Mutating a minibinder against a MarR family regulator

The starting design is a 73-residue minibinder that lays two helices against a DNA-binding MarR family transcriptional regulator from Pseudoteredinibacter.

Target sequence: MSKGFAQNYLGFLLAKASHITSNEFHLRLKQYQIPISSWRILASCWDDKRTVGELVEMVLLNQPTVSKSLDRLANDQLIERRKDDDNRRLVYVALTEKGRKLMEELIPLANTHEQQTFAHLSDAEKQQLTELLQKTISRV

Starting design: MTKEEFEEYDKEFKELHRHIKKKRDELREAVKKDPGNSYYQDMLDFVEQELGDFLKLQLSFLRFSRRELAKQQ

The predicted pose of the binder on its target:
């Protein structure tokens, strides 16, 4: 198999897998009125606050789309923006208490969806897939 | 790459393209019916970017395949 073909086929498989799993999970999020972009931002802020630049890289969306989603999330009081104490040019995004409470409802749904999506893989296969994906991501 | 392999992969690319485009078209209709609903607009923006990213992959595949098939003739 030539080098260029292998890259394009893996990219297709990744795009297809991402589309299928996101579409199925999106249907579950619809009753909460949370679009996929907002879910990705909220999930990215679960463990720690994030700069806007970090969010743009993490959610794989262009900056105007991220900015619109951040404005909506702030208006819904799910996130807040804070300036860094040491560097006032940095703006951090963090979950509010309301945002945390919502994520406490959504995270179990996401975990259940992931288990269902990958139920046909053994635990060893899931671990190997995770490691290969992490290796692929860290190269970037 | 054989011609048969190309045709099978090309079919899979076309099917996924059609599926994503259908979702984009449904969201465009939803935005028209409810233009003040930021949920539908946010979803449309996401799917428009997803479609654009996928088209880049499809074009890369077609360019590669065209060169490979030309070598066999």
């Amino acid at each position: 198999m030539s080098k260029g073909f292998a890259q394009n086929y893996l990219g297709f498989l990744l795009a297809k897998a991402s589309h299928i799993t996101s579409n199925e999970f999106h249907l579950r999020l619809k009753q909460y009125q949370i679009p996929i972009s907002s879910w990705r931002i909220l999930a990215s802020c679960w463990d720690d606050k994030r700069t806007v630049g970090e969010l743009v890289e993490m959610v794989l969306l262009n900056q105007p789309t991220v900015s619109k989603s951040l404005d909506r999330l702030a208006n819904d009081q799910l996130i807040e923006r804070r300036k860094d104490d040491d560097n006032r040019r940095l703006v951090y995004v963090a979950l509010t208490e309301k945002g945390r409470k919502l994520m406490e409802e959504l995270i179990p749904l996401a975990n259940t969806h992931e288990q269902q999506t990958f139920a046909h893989l053994s635990d060893a296969e899931k671990q190997q897939l995770t490691e290969l994906l992490q290796k692929t991501i860290s190269r970037v | 790459m054989t011609k048969e392999e190309f045709e099978e992969y090309d079919k899979e690319f076309k099917e996924l393209h059609r599926h994503i485009k259908k979702k984009r078209d449904e969201l465009r209709e939803a935005v028209k019916k409810d233009p003040g609903n930021s949920y539908y607009q946010d979803m449309l923006d996401f799917v428009e970017q997803e479609l654009g990213d996928f088209l880049k992959l499809q074009l890369s595949f077609l360019r590669f395949s065209r060169r490979e098939l030309a070598k066999q003739q």

The binder's first helix runs along the target's F5, Y9, F12, H19 and N23. Its second helix reaches from the target's P35 and R72, past L61, and back to G4 and F5. All structures and outcomes here come from computer prediction, and none has been measured. Mutations always refer to the binder, and each candidate is compared with the working design, the best so far.

Problem: What does N37I do in the loop between the binder's helices?

Solution: It is computed to be about neutral. The asparagine only grazes the target's Q33, and isoleucine finds no steady partner. The binder's S38 and D42 gain packing against the target's R72, with no net benefit. The working design is unchanged.

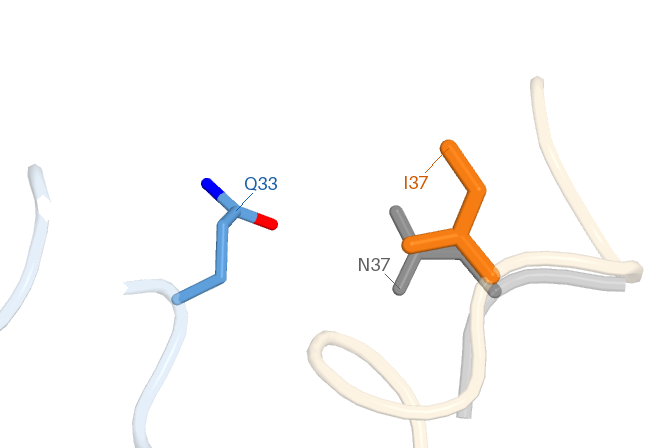
N37I near the target's Q33, with the old side chain gray, the new one orange and target residues blue. Only one of the repeated predictions is pictured each time, with dashes for its possible hydrogen bonds; only those that persist from model to model count as bonds in the text.

Problem: How does F13W+E50I, with one mutation in each helix, fare?

Solution: The candidate is far less likely to bind, by the model, and is dropped. The binder's F13 packs on the target's F12, and its E50 hydrogen-bonds to the target's H19. Tryptophan may crowd the first site, and isoleucine cannot make that bond. No reliable pose emerges to show which matters.

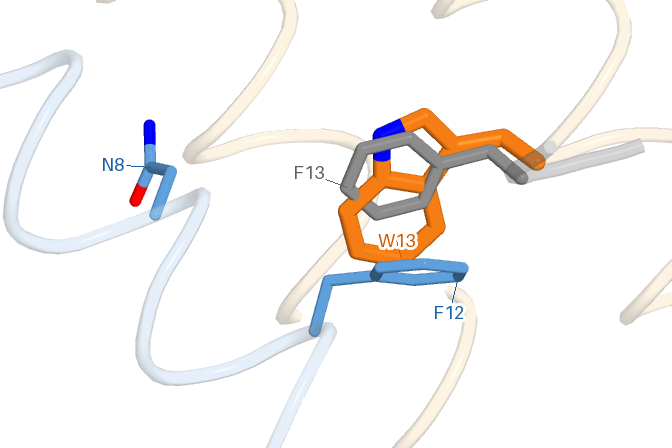
F13W with the target's N8 and F12, the candidate laid onto the earlier design's pose.

Problem: What follows from F13S+L16M+F46L?

Solution: This trio is expected to reduce affinity sharply and is discarded. The binder's F13 and L16 cover the target's F12, with L16 also reaching K16 and H19, while the binder's F46 rests on the target's I36, R40 and L61. Losing two aromatic rings plausibly strips away nonpolar packing, though the new arrangement is uncertain.

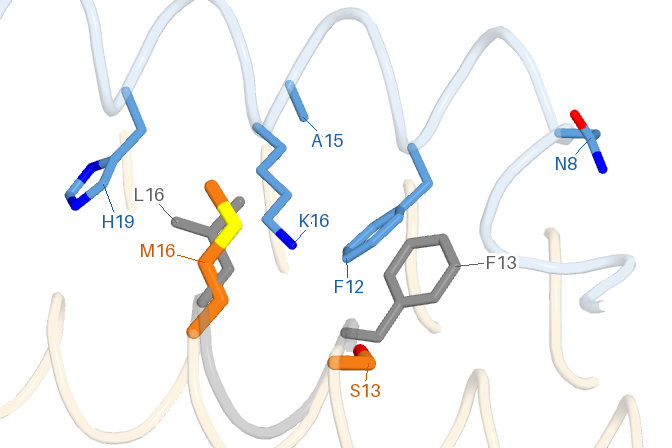
L16M and F13S beside the target's F12, A15, K16 and H19.

Problem: Does F13N+Y39F help or hurt?

Solution: It is expected to hurt badly, and the model cannot place the candidate with confidence. The binder's Y39 lies on the target's Q33, I34 and P35, and phenylalanine preserves its ring. Putting a polar amide against the target's F12 is the more drastic change, making F13N the likelier, but unproven, cause. Neither is kept.

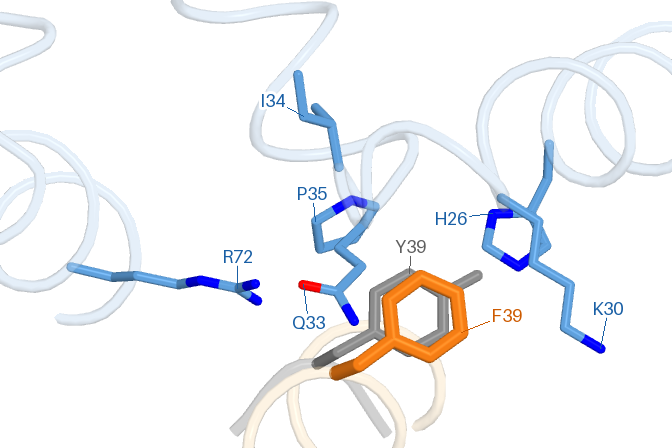
Y39F among the target's H26, K30, Q33, I34 and P35.

Problem: What happens when F13H+F64Y alters a phenylalanine in each helix?

Solution: The pair is computed to be strongly unfavorable and is set aside. Histidine offers the target's F12 a smaller, more polar ring, while tyrosine adds a hydroxyl where the binder's F64 meets the target's G4 and F5. Either could disturb packing, and there is no dependable pose to inspect.

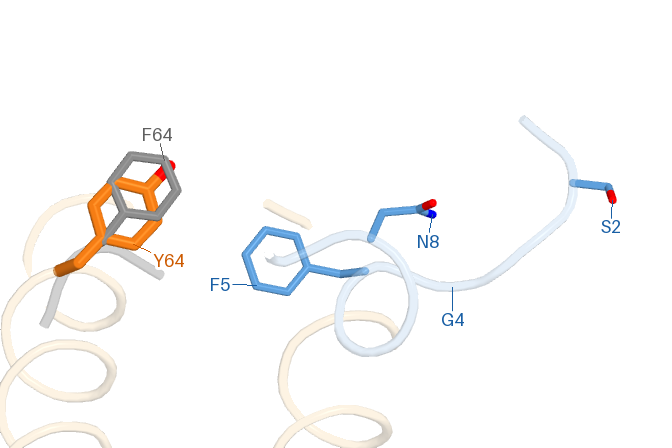
F64Y near the target's S2, G4, F5 and N8.

Problem: How does Y9V+E50S compare with the working design?

Solution: By the model, it is much less likely to bind, so it goes no further. The binder's Y9 packs on the target's F5 and Y9, which valine may be too short to reach. Serine may likewise fall short of the target's H19. With the pose unresolved, both explanations are tentative.

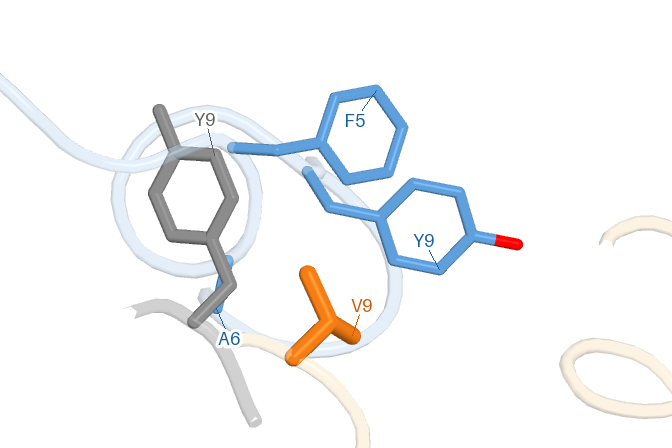
Y9V beside the target's F5, A6 and Y9.

Problem: What is the effect of K23R+F64M?

Solution: Predicted affinity stays about level. Arginine preserves the lysine's hydrogen bond to the target's N23, and methionine holds on to the target's F5 while losing G4. The binder's E12 also gains a salt bridge to the target's K16. Both positions appear tolerant, but the working design stays.

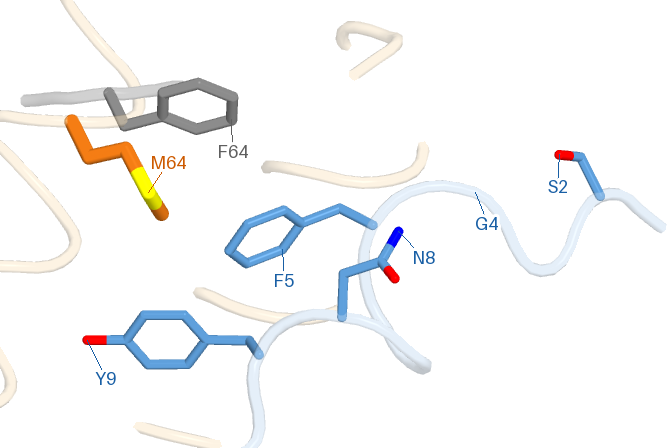
F64M near the target's G4, F5, N8 and Y9.

Problem: Both mutations in Q49E+F54Y lie in the second helix. What do they do?

Solution: They are expected to reduce affinity greatly and are not retained. The binder's Q49 hydrogen-bonds to the backbone of the target's L60 and N62. Glutamine can donate such bonds, whereas charged glutamate only accepts them. Tyrosine also brings a hydroxyl to the binder's contact with the target's F12. No trustworthy pose separates these possibilities.

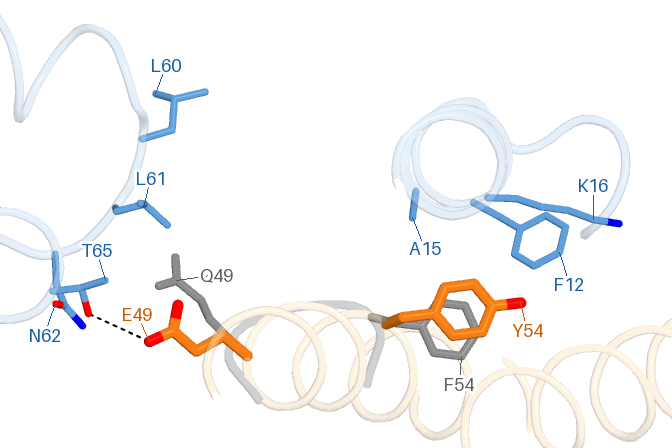
Q49E and F54Y with the target's F12, L60, L61 and N62.

Problem: Where does D42N+E50R+F64L leave the design?

Solution: It is computed to be highly unfavorable, and the working design stands. Asparagine removes the charge that pairs the binder's D42 with the target's R72, arginine reverses the charge facing the target's H19, and leucine replaces the ring by the target's G4 and F5. The binding mode becomes uncertain, and no single mutation can be blamed.

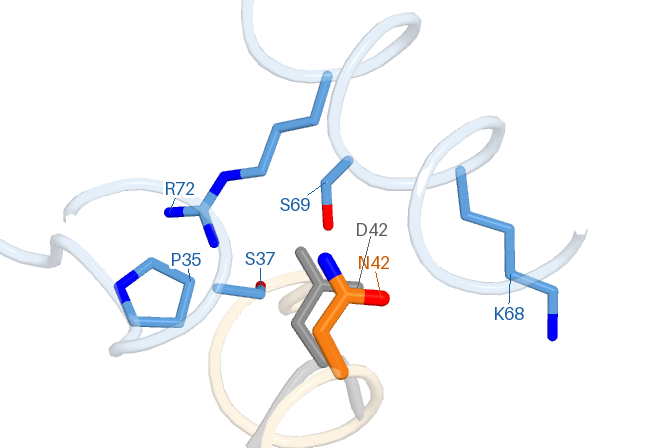
D42N with the target's P35, S37, K68 and R72, the candidate laid onto the earlier design's pose.

Problem: What does the model make of M1D+E12K+E50Q?

Solution: The combination is expected to hurt and is dropped. Aspartate puts a charge where the binder's M1 touches the target's F5. Lysine replaces a glutamate lying on the target's F12 and might be repelled by the target's K16. Glutamine could in principle still bond to the target's H19, but the pose is too doubtful to tell.

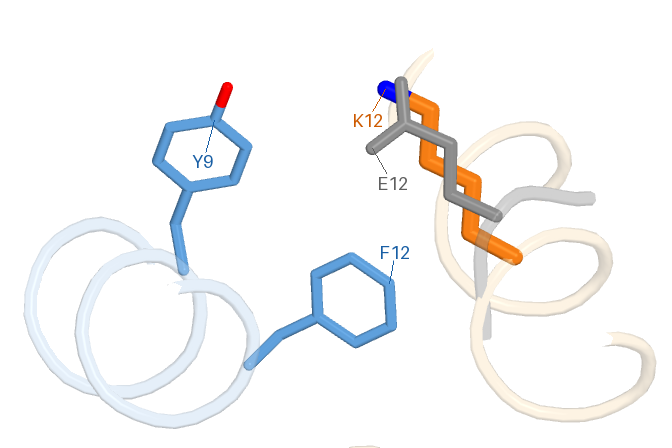
E12K beside the target's Y9 and F12.

Problem: What does Y9M do by itself in the first helix?

Solution: It is expected to enhance affinity, and the candidate becomes the working design. Methionine packs on the target's F5 and Y9, as tyrosine does, and its flexible chain may fit those rings more comfortably. Nearby, the binder's E5 gains packing on the target's F5, and its E12 forms a salt bridge with the target's K16.

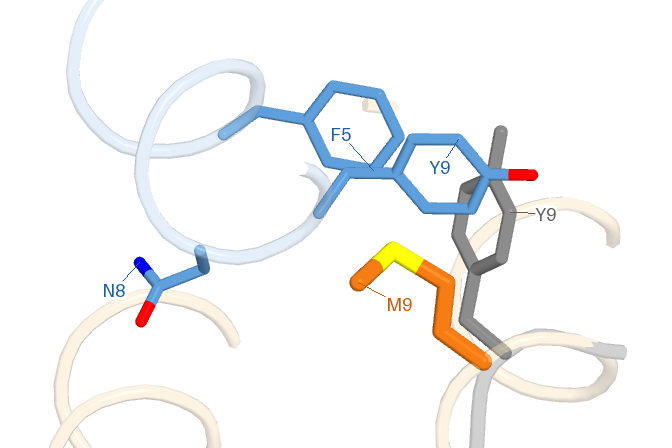
Y9M among the target's F5, N8 and Y9.

Problem: With M9 in place, how does E12K+F13E+S38A fare?

Solution: The model finds it far less likely to bind, gives it no clear pose, and the working design remains. Lysine cannot keep the salt bridge to the target's K16, and glutamate sets a charge against the target's F12. The binder's S38 only brushes the target's R72, so the first two mutations are the stronger suspects.

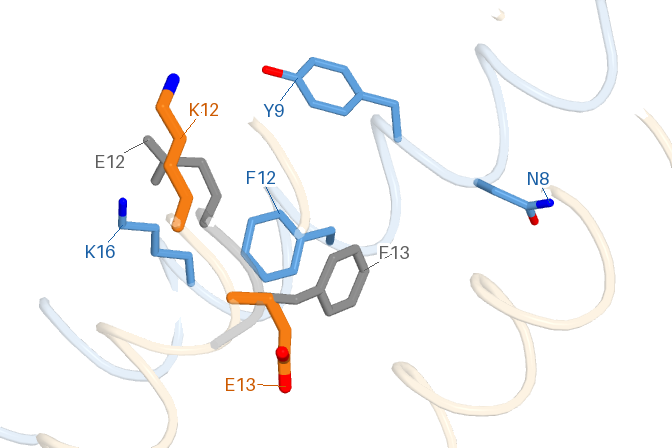
E12K and F13E near the target's Y9, F12 and K16.

Problem: What comes of E50D+L57F+F64L, all in the second helix?

Solution: The set is expected to hurt severely and is discarded. Aspartate retains the charge but may not reach the target's H19. The binder's L57 skims the target's G11, F12 and A15, where a ring might not fit, and F64L alters the contact with the target's G4. Without a firm pose, these remain inferences.

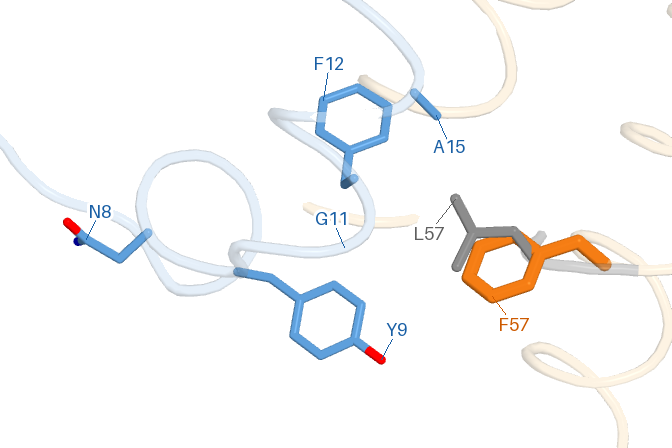
L57F beside the target's G11, F12 and A15.

Problem: What happens when E12D+D42G trims two acidic side chains?

Solution: The pair is computed to be favorable, and both mutations are carried forward. The binder's D12 stays on the target's F12 and trades the K16 salt bridge for a hydrogen bond to the target's Y9. Glycine gives up the salt bridge to the target's R72 and most packing on P35, but the binder's D45 now pairs with R72. That handover may offset the loss, though neither mutation is tested alone.

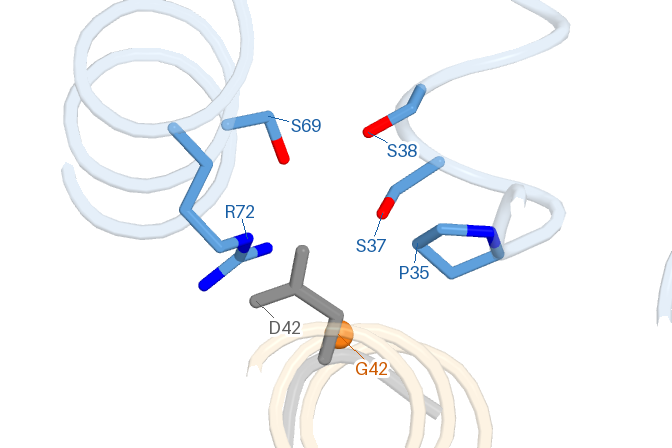
D42G near the target's P35, S37 and R72.

Problem: How does H19S+F64Y affect the new working design?

Solution: It is computed to make little difference and is not adopted. The binder's H19 by now hardly meets the target's H19, and serine forms a hydrogen bond there. Tyrosine exchanges packing on the target's G4 for a faint contact with N8. Its tolerance here suggests that F13H drove the earlier loss with F13H+F64Y, although the background differs.

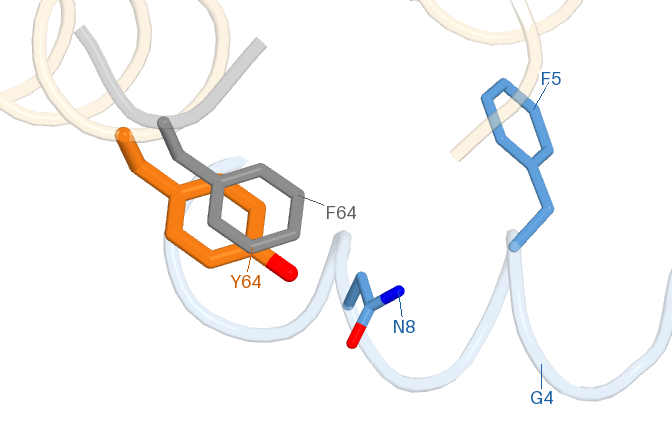
F64Y beside the target's G4, F5 and N8.

Problem: What does S38T do at the start of the second helix?

Solution: The model rates binding about equally likely. Serine and threonine both pack on the target's R72, and the added methyl group seems to contribute little. The working design keeps serine.

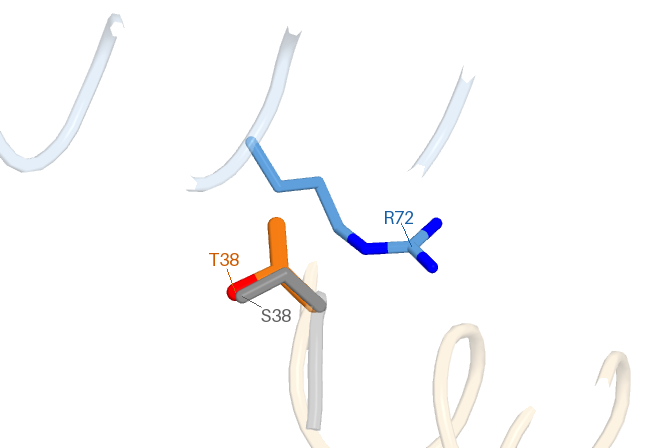
S38T next to the target's R72.

Problem: What results from shortening three second-helix side chains with Q41N+M43G+S60A?

Solution: The candidate is more likely to bind, by the model, and becomes the working design. Position 41 only grazes the target's R72 either way, and position 60 has no steady contact before or after. Glycine gives up most of methionine's packing on the target's H26, P35 and I36, and the binder's S38 leaves R72.

Meanwhile, the binder's N37 gains a hydrogen bond to the target's Q33. The binder's Y39 shifts its hydrogen bond from the side chain of the target's H26 to its backbone and adds packing on L29. Removing bulk may let this end settle closer, but the credit belongs to the three mutations together.

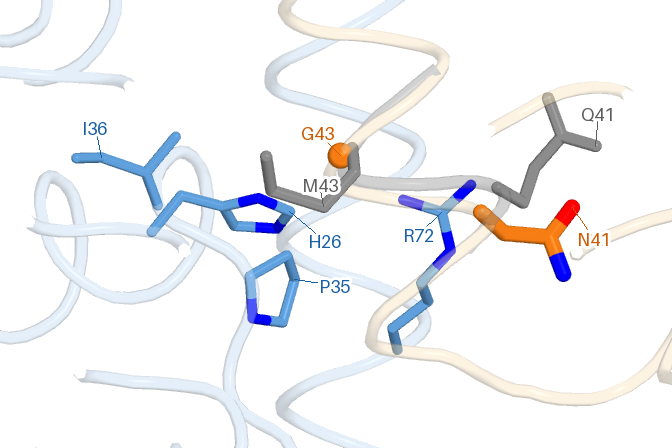
M43G and Q41N with the target's H26, P35, I36 and R72.

This last candidate is the best overall. It carries Y9M+E12D+Q41N+D42G+M43G+S60A, has a confidently modelled interface, and is predicted to be far more likely to bind than the starting design.

Final design: MTKEEFEEMDKDFKELHRHIKKKRDELREAVKKDPGNSYYNGGLDFVEQELGDFLKLQLAFLRFSRRELAKQQ

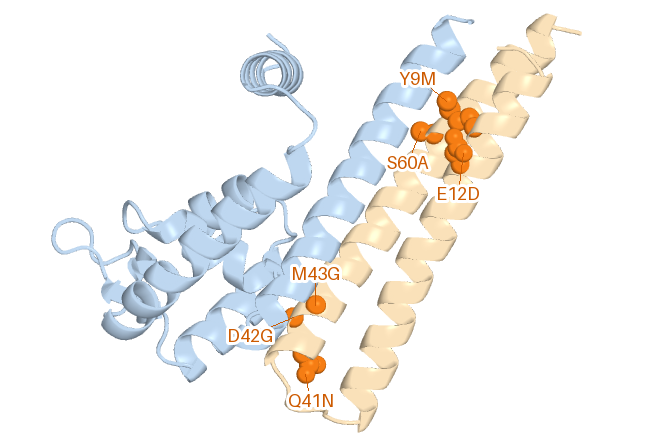
The final complex, with the target pale blue, the binder pale orange and side chains that differ from the start as orange spheres.

The predictions favor nonpolar cover for the target's aromatic residues: binder M9 against F5 and Y9, and binder F13, L16 and F54 around F12. Farther along, they favor the binder's F46 against the target's I36, R40 and L61, and its Y39 along H26 to P35. Glycines at binder positions 42 and 43 suit the model, with G42 making a backbone hydrogen bond to the target's S37.

The favored polar groups are binder E50 for the target's H19, a Q49 amide for the backbone of L60 and N62, and an acidic D45 for K68 and R72. Binder positions 23, 37, 38 and 64 accept some substitutions with little predicted effect.

The predictions argue against replacing the binder's F13 or E50, putting lysine at 12, or making Q49 acidic. Every candidate with such a change fares worse, but each carries other mutations too, so these warnings, especially the single case at Q49, are less certain than the computed benefit of Y9M.